Interviewer: The target is an AMIN-like domain-containing (lipo)protein from an unclassified Streptomyces, possibly just one domain of it: ECDGRPRRTACSFDRIVIDVKGKLPPTTVRRVKELRYDGSGKKVPLAGKHFLEIKFSPAAAHNNAGRNVYKGPRLIKLNLPKLKGFALTGDFEGVVTFGAAFDSKPSYTTKQLHRPERFVLDIAHRNTCRPSH

The starting minibinder is: MTREQFLAKLRAVKESGEYLIIRIFEADEDDDEEEYDPEKTAEEFLAAKAKGKRMVIYLYSDREELAALLAQ

In silico complex, binder last:
């Protein structure tokens, strides 16, 4: 795989797991040129050259978990191998959006898992390990 | 915050009526995409801290407030 020799573990990732109570809504991940907060439209102050938007976009009249359930910082600067920043960028009209920032183009995979409901985003440390995205 | 206080917060979030938990960490192919478990998550966080690896836990709930936790 990475070097062609047999290895017990060939690939590693920066992993983001989002666990929710109740049903995980439809989830999309897309590459975006910049991150902006939904409400204000202001640029999210994360450094980086590449960004992913993670959007949970339920169309159903599901619980409105209350606009103040998040009590920590909306933005974190990180020093993981690939992931350099993470932010809550939107929580508006039933759509919750996160942003991830990178210095190099991320290779990533996503999974939507159930029982219990969770979303997993893996960002490959080495480009040769995750060709899906 | 003591180990016991940390674990108590993780448990309280799990038992709340609403939650959203975000865990950010380094993983590999041998790691399962496991559900949030307070005891295991506390062990993983402390192990990451001991090894100087970064792990972030965000807890969102209607019962407990906890800011991002950095293992470094």
């Amino acid at each position: 795989e990475c070097d062609g020799r047999p290895r017990r573990t060939a690939c590693s990732f920066d992993r983001i797991v989002i666990d929710v109570k109740g049903k995980l809504p439809p989830t999309t991940v897309r590459r975006v040129k910049e991150l902006r907060y939904d409400g204000s439209g202001k640029k999210v102050p994360l450094a980086g050259k590449h960004f992913l938007e993670i959007k949970f976009s339920p169309a159903a009249a599901h619980n409105n978990a209350g606009r103040n359930v998040y009590k920590g910082p909306r933005l974190i600067k990180l020093n993981l191998p690939k992931l350099k920043g993470f932010a809550l960028t939107g929580d508006f009209e039933g759509v919750v959006t996160f942003g991830a920032a990178f210095d190099s183009k991320p290779s990533y995979t996503t999974k939507q898992l159930h029982r219990p409901e969770r979303f997993v985003l893996d960002i490959a440390h080495r480009n040769t390990c995750r060709p899906s995205h | 915050m003591t180990r016991e206080q940390f674990l108590a917060k993780l448990r309280a979030v799990k038992e709340s009526g609403e939650y959203l938990i975000i865990r950010i960490f380094e993983a590999d192919e041998d790691d399962d995409e496991e559900e949030y478990d307070p005891e295991k998550t506390a062990e993983e966080f402390l192990a990451a801290k001991a090894k100087g690896k970064r792990m972030v836990i965000y807890l969102y709930s209607d019962r407990e407030e906890l800011a991002a936790l950095l293992a470094q």

Where do they meet?

Designer: The binder's first strand pairs with the target's strand from F13 to K21. Its second strand lies by target Y70, P73 and I76, and an acidic binder loop reaches target R15 and K111. Every structure and effect described here is computed, not measured. Each mutant is compared with the parent, the best design so far.

Interviewer: Binder Y58, in the second strand, rests on target P73 and I76 and hydrogen-bonds to P73's backbone. Is Y58M a predicted improvement or a regression?

Designer: An improvement, so it becomes the parent. Methionine gives up the hydrogen bond and only grazes target Y70 and P73. Those contacts don't explain the gain, though a flexible chain may fit more easily than a ring.

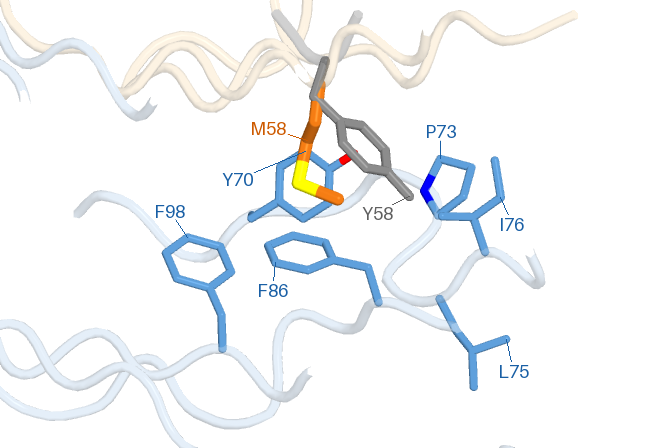
Y58M near target Y70, P73 and I76, with the old side chain gray, the new one orange and target residues blue. These views use one predicted model apiece and draw its polar contacts as dashes; the text goes by what most predictions agree on, which may be fewer bonds.

Interviewer: Binder R23, in the first strand, pairs backbones with target V17, lies against it and forms a salt bridge with target D19. Should I expect R23H to boost binding?

Designer: No, expect a steep decline. Only the backbone pairing survives. Histidine is shorter and mostly uncharged, so it probably can neither cover V17 nor attract D19.

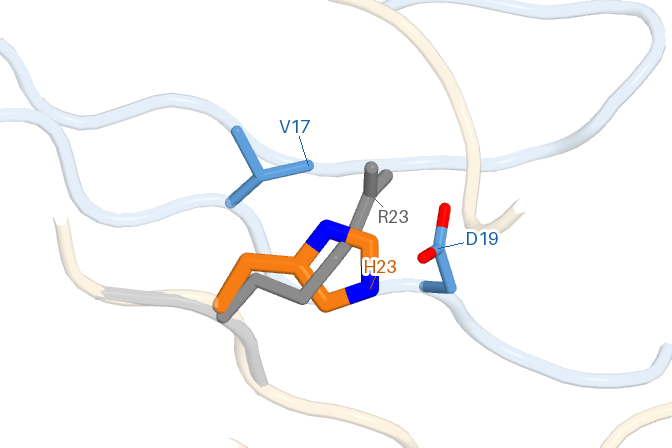
R23H beside target V17 and D19.

Interviewer: Binder loop residue E29 touches target A10 and C11 and pairs with C11's backbone. I only have budget for predicted improvements. Does E29P qualify?

Designer: It doesn't; modelled binding goes down. Proline still touches both residues, but the backbone bond disappears. Having no amide hydrogen to donate is a likely cause, and a new hydrogen bond from binder D28 to target S12 doesn't compensate.

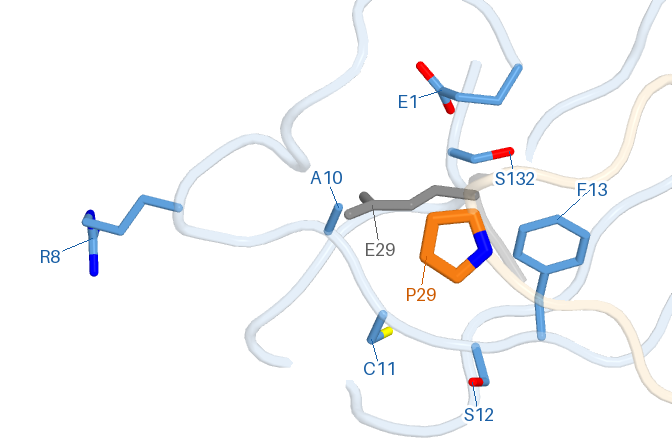
E29P near target A10 and C11.

Interviewer: Binder E26, in the first strand, sits against target L80 and P81, close to the like charge of target D14. What's the verdict on E26Y?

Designer: Unfavourable, with much weaker predicted binding. Tyrosine hydrogen-bonds to target S12 and meets P81 and H125, but the binder shifts position. The ring may be too bulky for the original arrangement, outweighing any relief from repulsion.

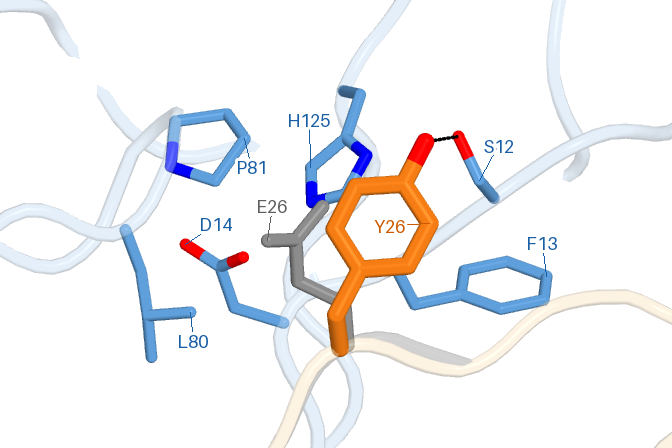
E26Y among target S12, D14, L80, P81 and H125.

Interviewer: Binder I21, in the same strand, contacts only target D19, backbone to backbone. Does I21N come out as an improvement or a regression?

Designer: A predicted regression. Asparagine keeps the pairing and leans on D19, but binder L20 loses target V20, and binder E33 loses its salt bridge to target R15. Asparagine generally suits strands poorly, which may unsettle the sheet.

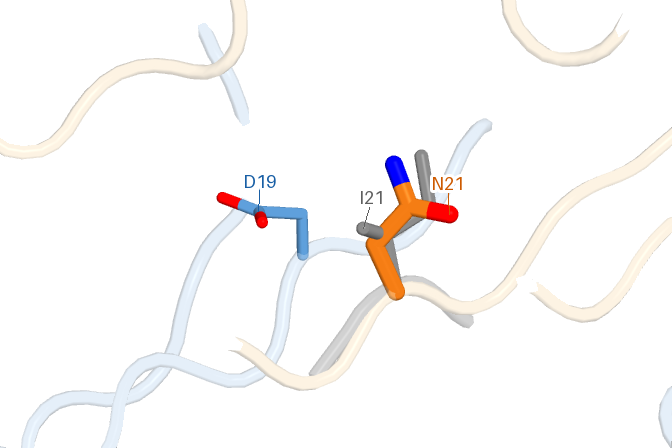
I21N opposite target D19.

Interviewer: Back to binder R23, with its hold on target V17 and D19. Should I expect a boost from R23L?

Designer: No, expect binding to fall sharply. Leucine keeps the backbone pairing but neither the salt bridge nor the side-chain contact with V17, and the acidic loop rearranges. Hydrophobicity alone apparently can't replace arginine's reach and charge.

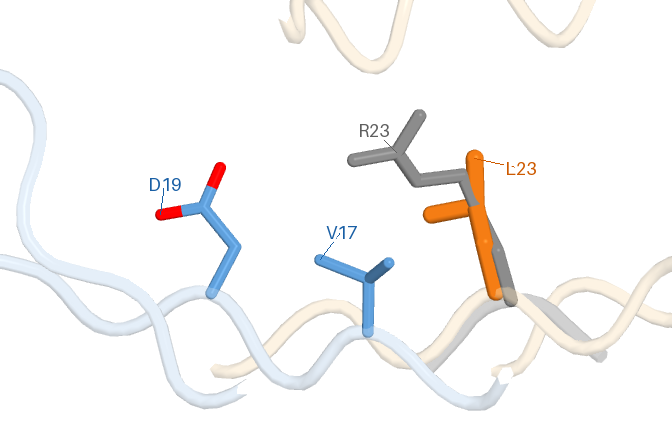
R23L beside target V17 and D19.

Interviewer: Glutamine could offer target D19 a hydrogen bond in place of that salt bridge. Does R23Q earn a share of my budget?

Designer: It doesn't; computed binding goes far down. No such bond forms, and only the backbone link to target V17 remains. A neutral amide seems a poor stand-in for the charged group.

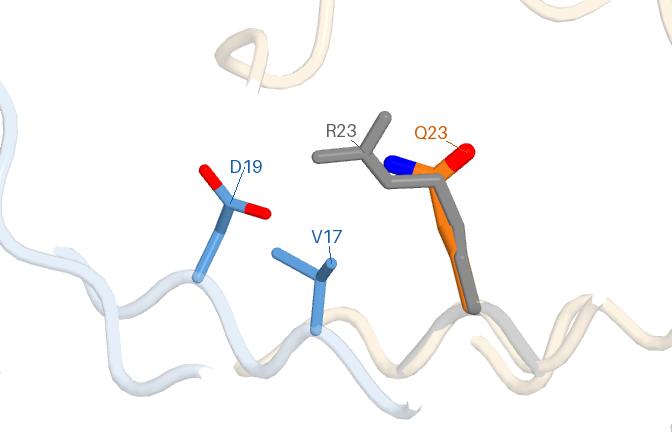
R23Q with target V17 and D19.

Interviewer: And the verdict on R23N, a shorter amide where arginine meets target V17 and D19?

Designer: Strongly unfavourable in the prediction. Again only the backbone pairing stays, and binder E33 also stops resting on target R15. All these replacements lose the same side-chain contacts, which suggests the position needs length and positive charge.

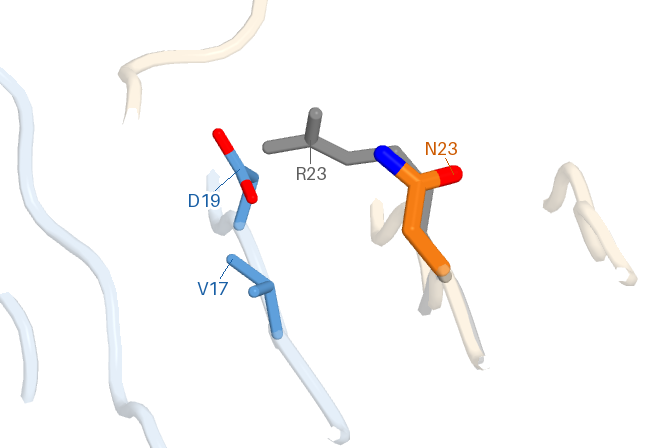
R23N facing target V17 and D19.

Interviewer: Binder E33, in the acidic loop, forms salt bridges with target R15 and K111, touches L113 and V120, bonds to R118 through a backbone contact and sits near negative D122. Is E33Y an improvement or a regression?

Designer: Neither; it's predicted to perform on par, so the parent stays. Tyrosine keeps the packing and the R118 bond, losing both the salt bridges and the repulsion. Those losses may cancel, or covering the surface may matter more than charge.

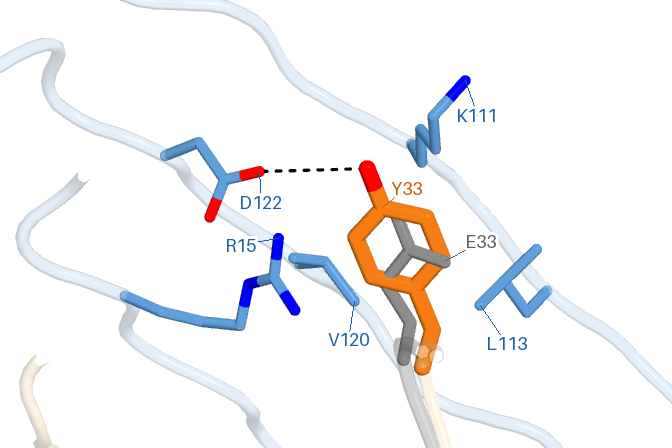
E33Y among target R15, K111, L113, V120 and D122.

Interviewer: Binder A27, in the first strand, pairs with target F13 and nestles against target R15. Is A27L likely to boost binding?

Designer: No, expect a large decline. Leucine keeps both contacts, but binder D28 loses target S12, E29 its backbone bond to target C11, and E33 its packing against target R15. The extra bulk probably pries this end of the pairing apart.

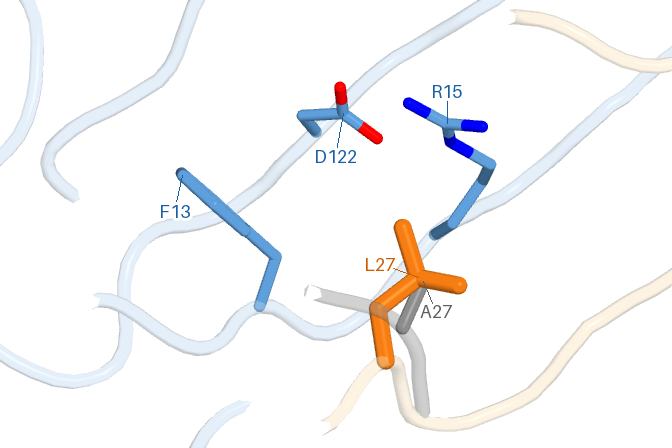
A27L near target F13 and R15.

Interviewer: Binder F25 pairs with target R15's backbone, and its ring lies over R15 and V17. Does F25D qualify for my budget?

Designer: It doesn't; predicted binding drops heavily. The pairing holds, but the ring's contacts vanish, as does binder Y36's hydrogen bond to target D19. Despite the nearby arginine, this patch seems to prefer a broad nonpolar cover to a small acid.

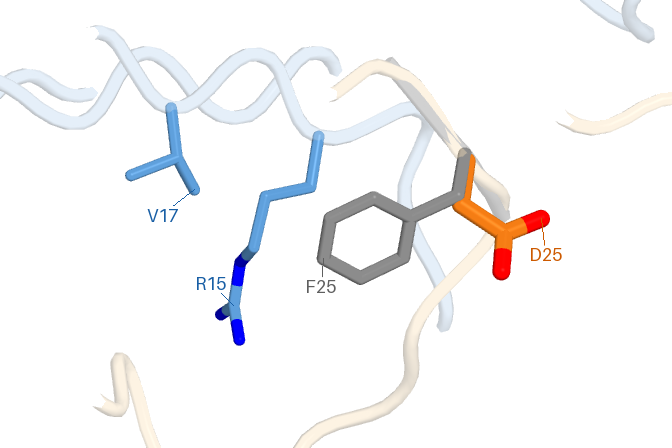
F25D over target R15 and V17.

Interviewer: Returning to binder I21, which offers only its backbone to target D19, what's the verdict on I21A?

Designer: Favourable: modelled binding improves, and this is the new parent. The pairing stays. Binder E18 now meets target V69, V56 meets target L78, and L20 trades target I18 for Y70. A smaller side chain may let the binder settle differently, an opportunity the polar asparagine apparently didn't offer.

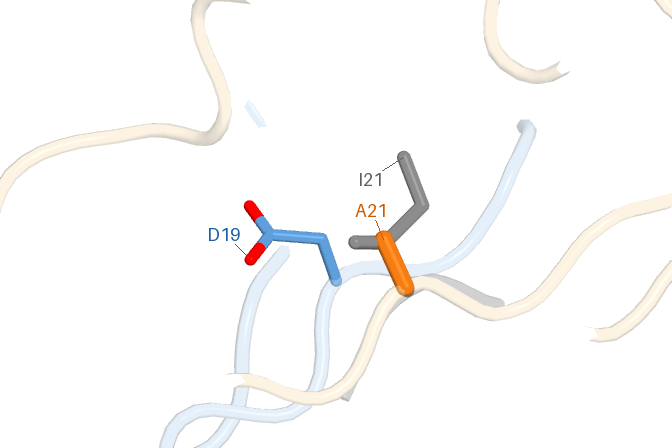
I21A opposite target D19.

Interviewer: Binder A21 pairs with target D19, while V56, in the second strand, touches target I76 and L78. Is A21L with V56W an improvement or a regression?

Designer: A large predicted regression. Leucine keeps the pairing and tryptophan adds target L80, but binder E18 loses target V69 and I24 loses target L83. Crowding is plausible, though either substitution could be responsible.

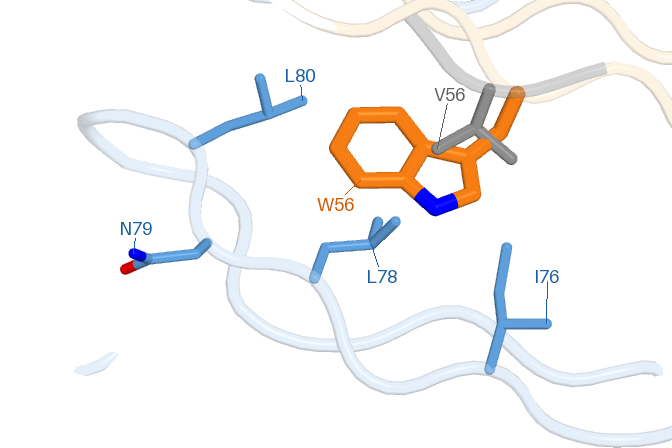
V56W near target I76, L78 and L80.

Interviewer: In the parent, binder E29 pairs with target C11 and touches A10 and F13, while binder loop residue E64 rests on target K71. Should I expect a boost from E29W plus E64D?

Designer: No, expect a pronounced decline. Tryptophan keeps only C11, aspartate has no lasting target contact, and binder residues 18 to 20 lose some packing. The ring may fit badly or the shorter acid may not reach; this mutant can't separate them.

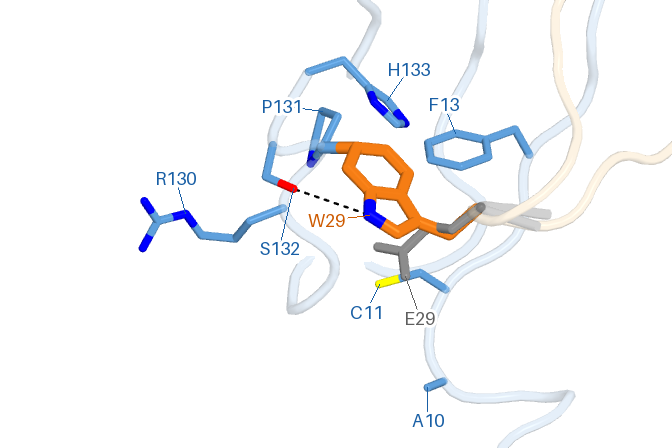
E29W near target A10, C11 and F13.

Interviewer: Binder loop residue S16 has a backbone hydrogen bond with target K21, and V56 touches target I76 and L78. Does S16P with V56D make my budget?

Designer: It doesn't; computed binding falls a long way. The binder shifts, proline lands on target D19 without the K21 bond, and aspartate keeps only I76. A stiffened loop or a charge against hydrophobic residues could each be to blame.

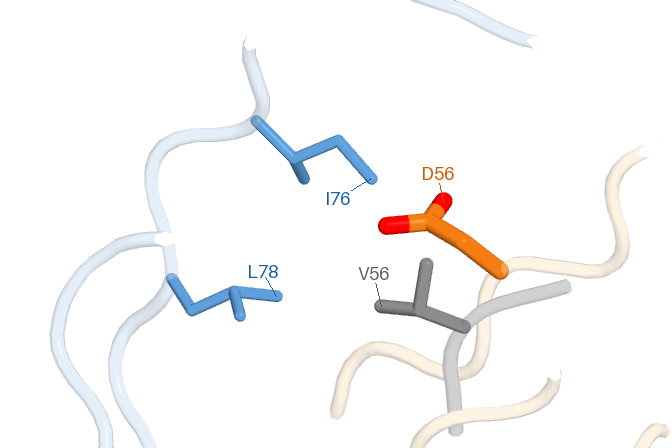
V56D beside target I76 and L78.

Interviewer: Binder M58 now lies against target I76 and F86. Its strand neighbour Y60 covers target Y70 through P73 and L88, and hydrogen-bonds to P73's backbone. What's the verdict on M58N with Y60L?

Designer: Unfavourable, with far weaker predicted binding. Asparagine bonds to target Y70 and touches G72 and P73, leaving the hydrophobic pair. Leucine merely brushes target V69, K71 and G72. The lost packing probably matters, but neither substitution is isolated.

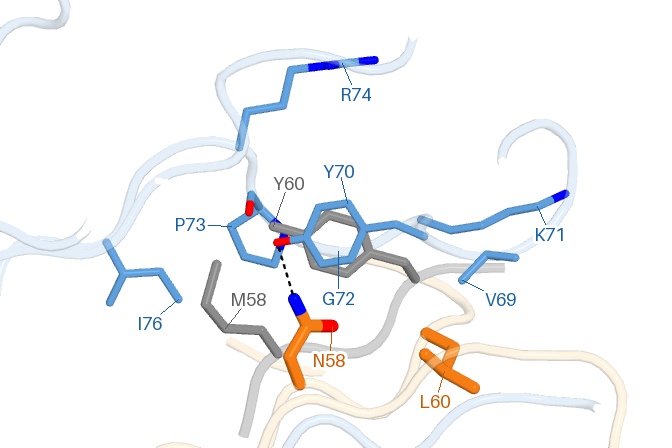
M58N and Y60L near target Y70, K71, G72, P73 and I76.

Interviewer: Binder S16 again, with its backbone bond to target K21. Is S16M alone an improvement or a regression?

Designer: A large regression in the model. Methionine makes no stable target contact, and binder D28 loses target A10. Both this and the proline mutant lose the K21 bond, so serine may support a loop shape that allows it.

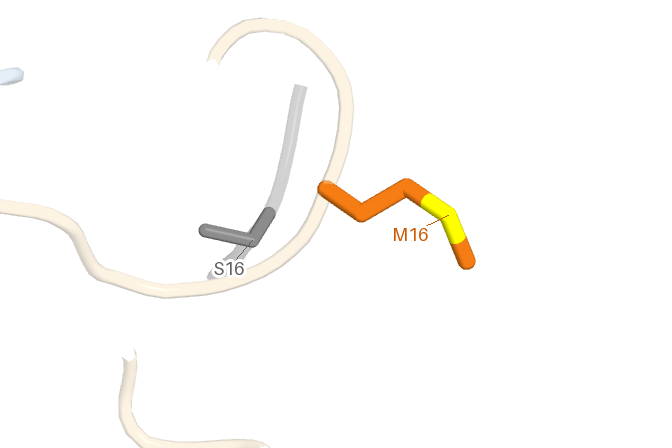
S16M, with no target residue close enough to be drawn.

Interviewer: Binder loop residue E35 rests on target P116, while L66, in another loop, has no consistent target contact. Should I expect E35G with L66N to boost binding?

Designer: Yes, a boost is likely, and both carry forward. Glycine only skims target D19, P116 and R118, and asparagine stays off the target. Binder G17 gains a backbone bond to target K21, E18 meets target Y70 and A27 packs against target F13, while some other contacts go. Loop flexibility may help, but neither substitution can claim the credit alone.

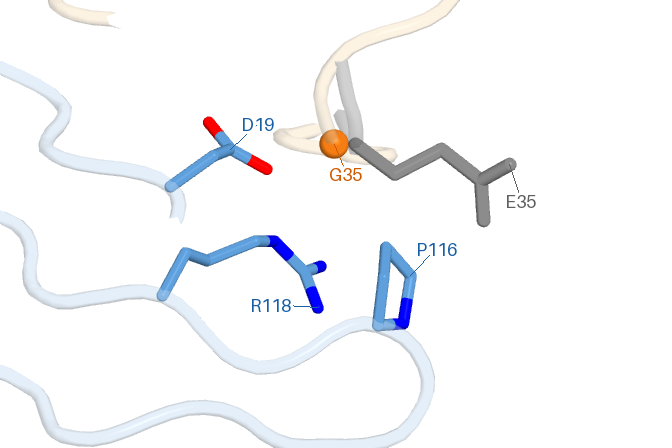
E35G near target D19, P116 and R118.

Interviewer: Which design comes out best overall?

Designer: That one, carrying I21A, E35G, Y58M and L66N. It is predicted to bind far better than the start, with a confidently modelled interface: MTREQFLAKLRAVKESGEYLAIRIFEADEDDDEEGYDPEKTAEEFLAAKAKGKRMVIMLYSDREENAALLAQ

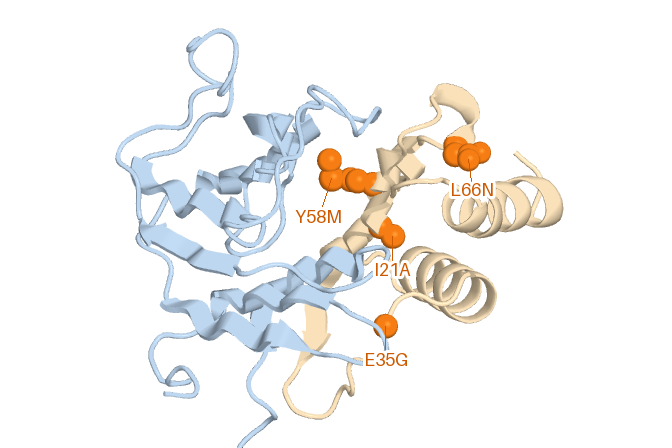
The final complex, with the target pale blue, the binder pale orange and side chains that differ from the start as orange spheres.

Interviewer: So what does this target want from a binder?

Designer: The predictions favour an unbroken backbone pairing along target C11 to K21. On the binder, they favour R23 reaching across target V17 to D19, F25 covering target R15 and V17, small side chains at 21 and 27, and serine at 16. Binder L20, I22 and I24 fill the hydrophobic surface around target I18, V20, L78, F86 and F98, though they are never varied.

The second strand appears to suit nonpolar V56 and M58 against target I76, with Y60 over target Y70 to P73, although the evidence for 56 and 60 comes from paired substitutions. Binder position 33 accepts glutamate or tyrosine, and G35 with N66 is favoured as a pair.

The predictions argue against shorter, uncharged replacements for binder R23, an acid at 25, bulky substitutions at 26 or 27, asparagine at 21, methionine at 16 and proline at 29.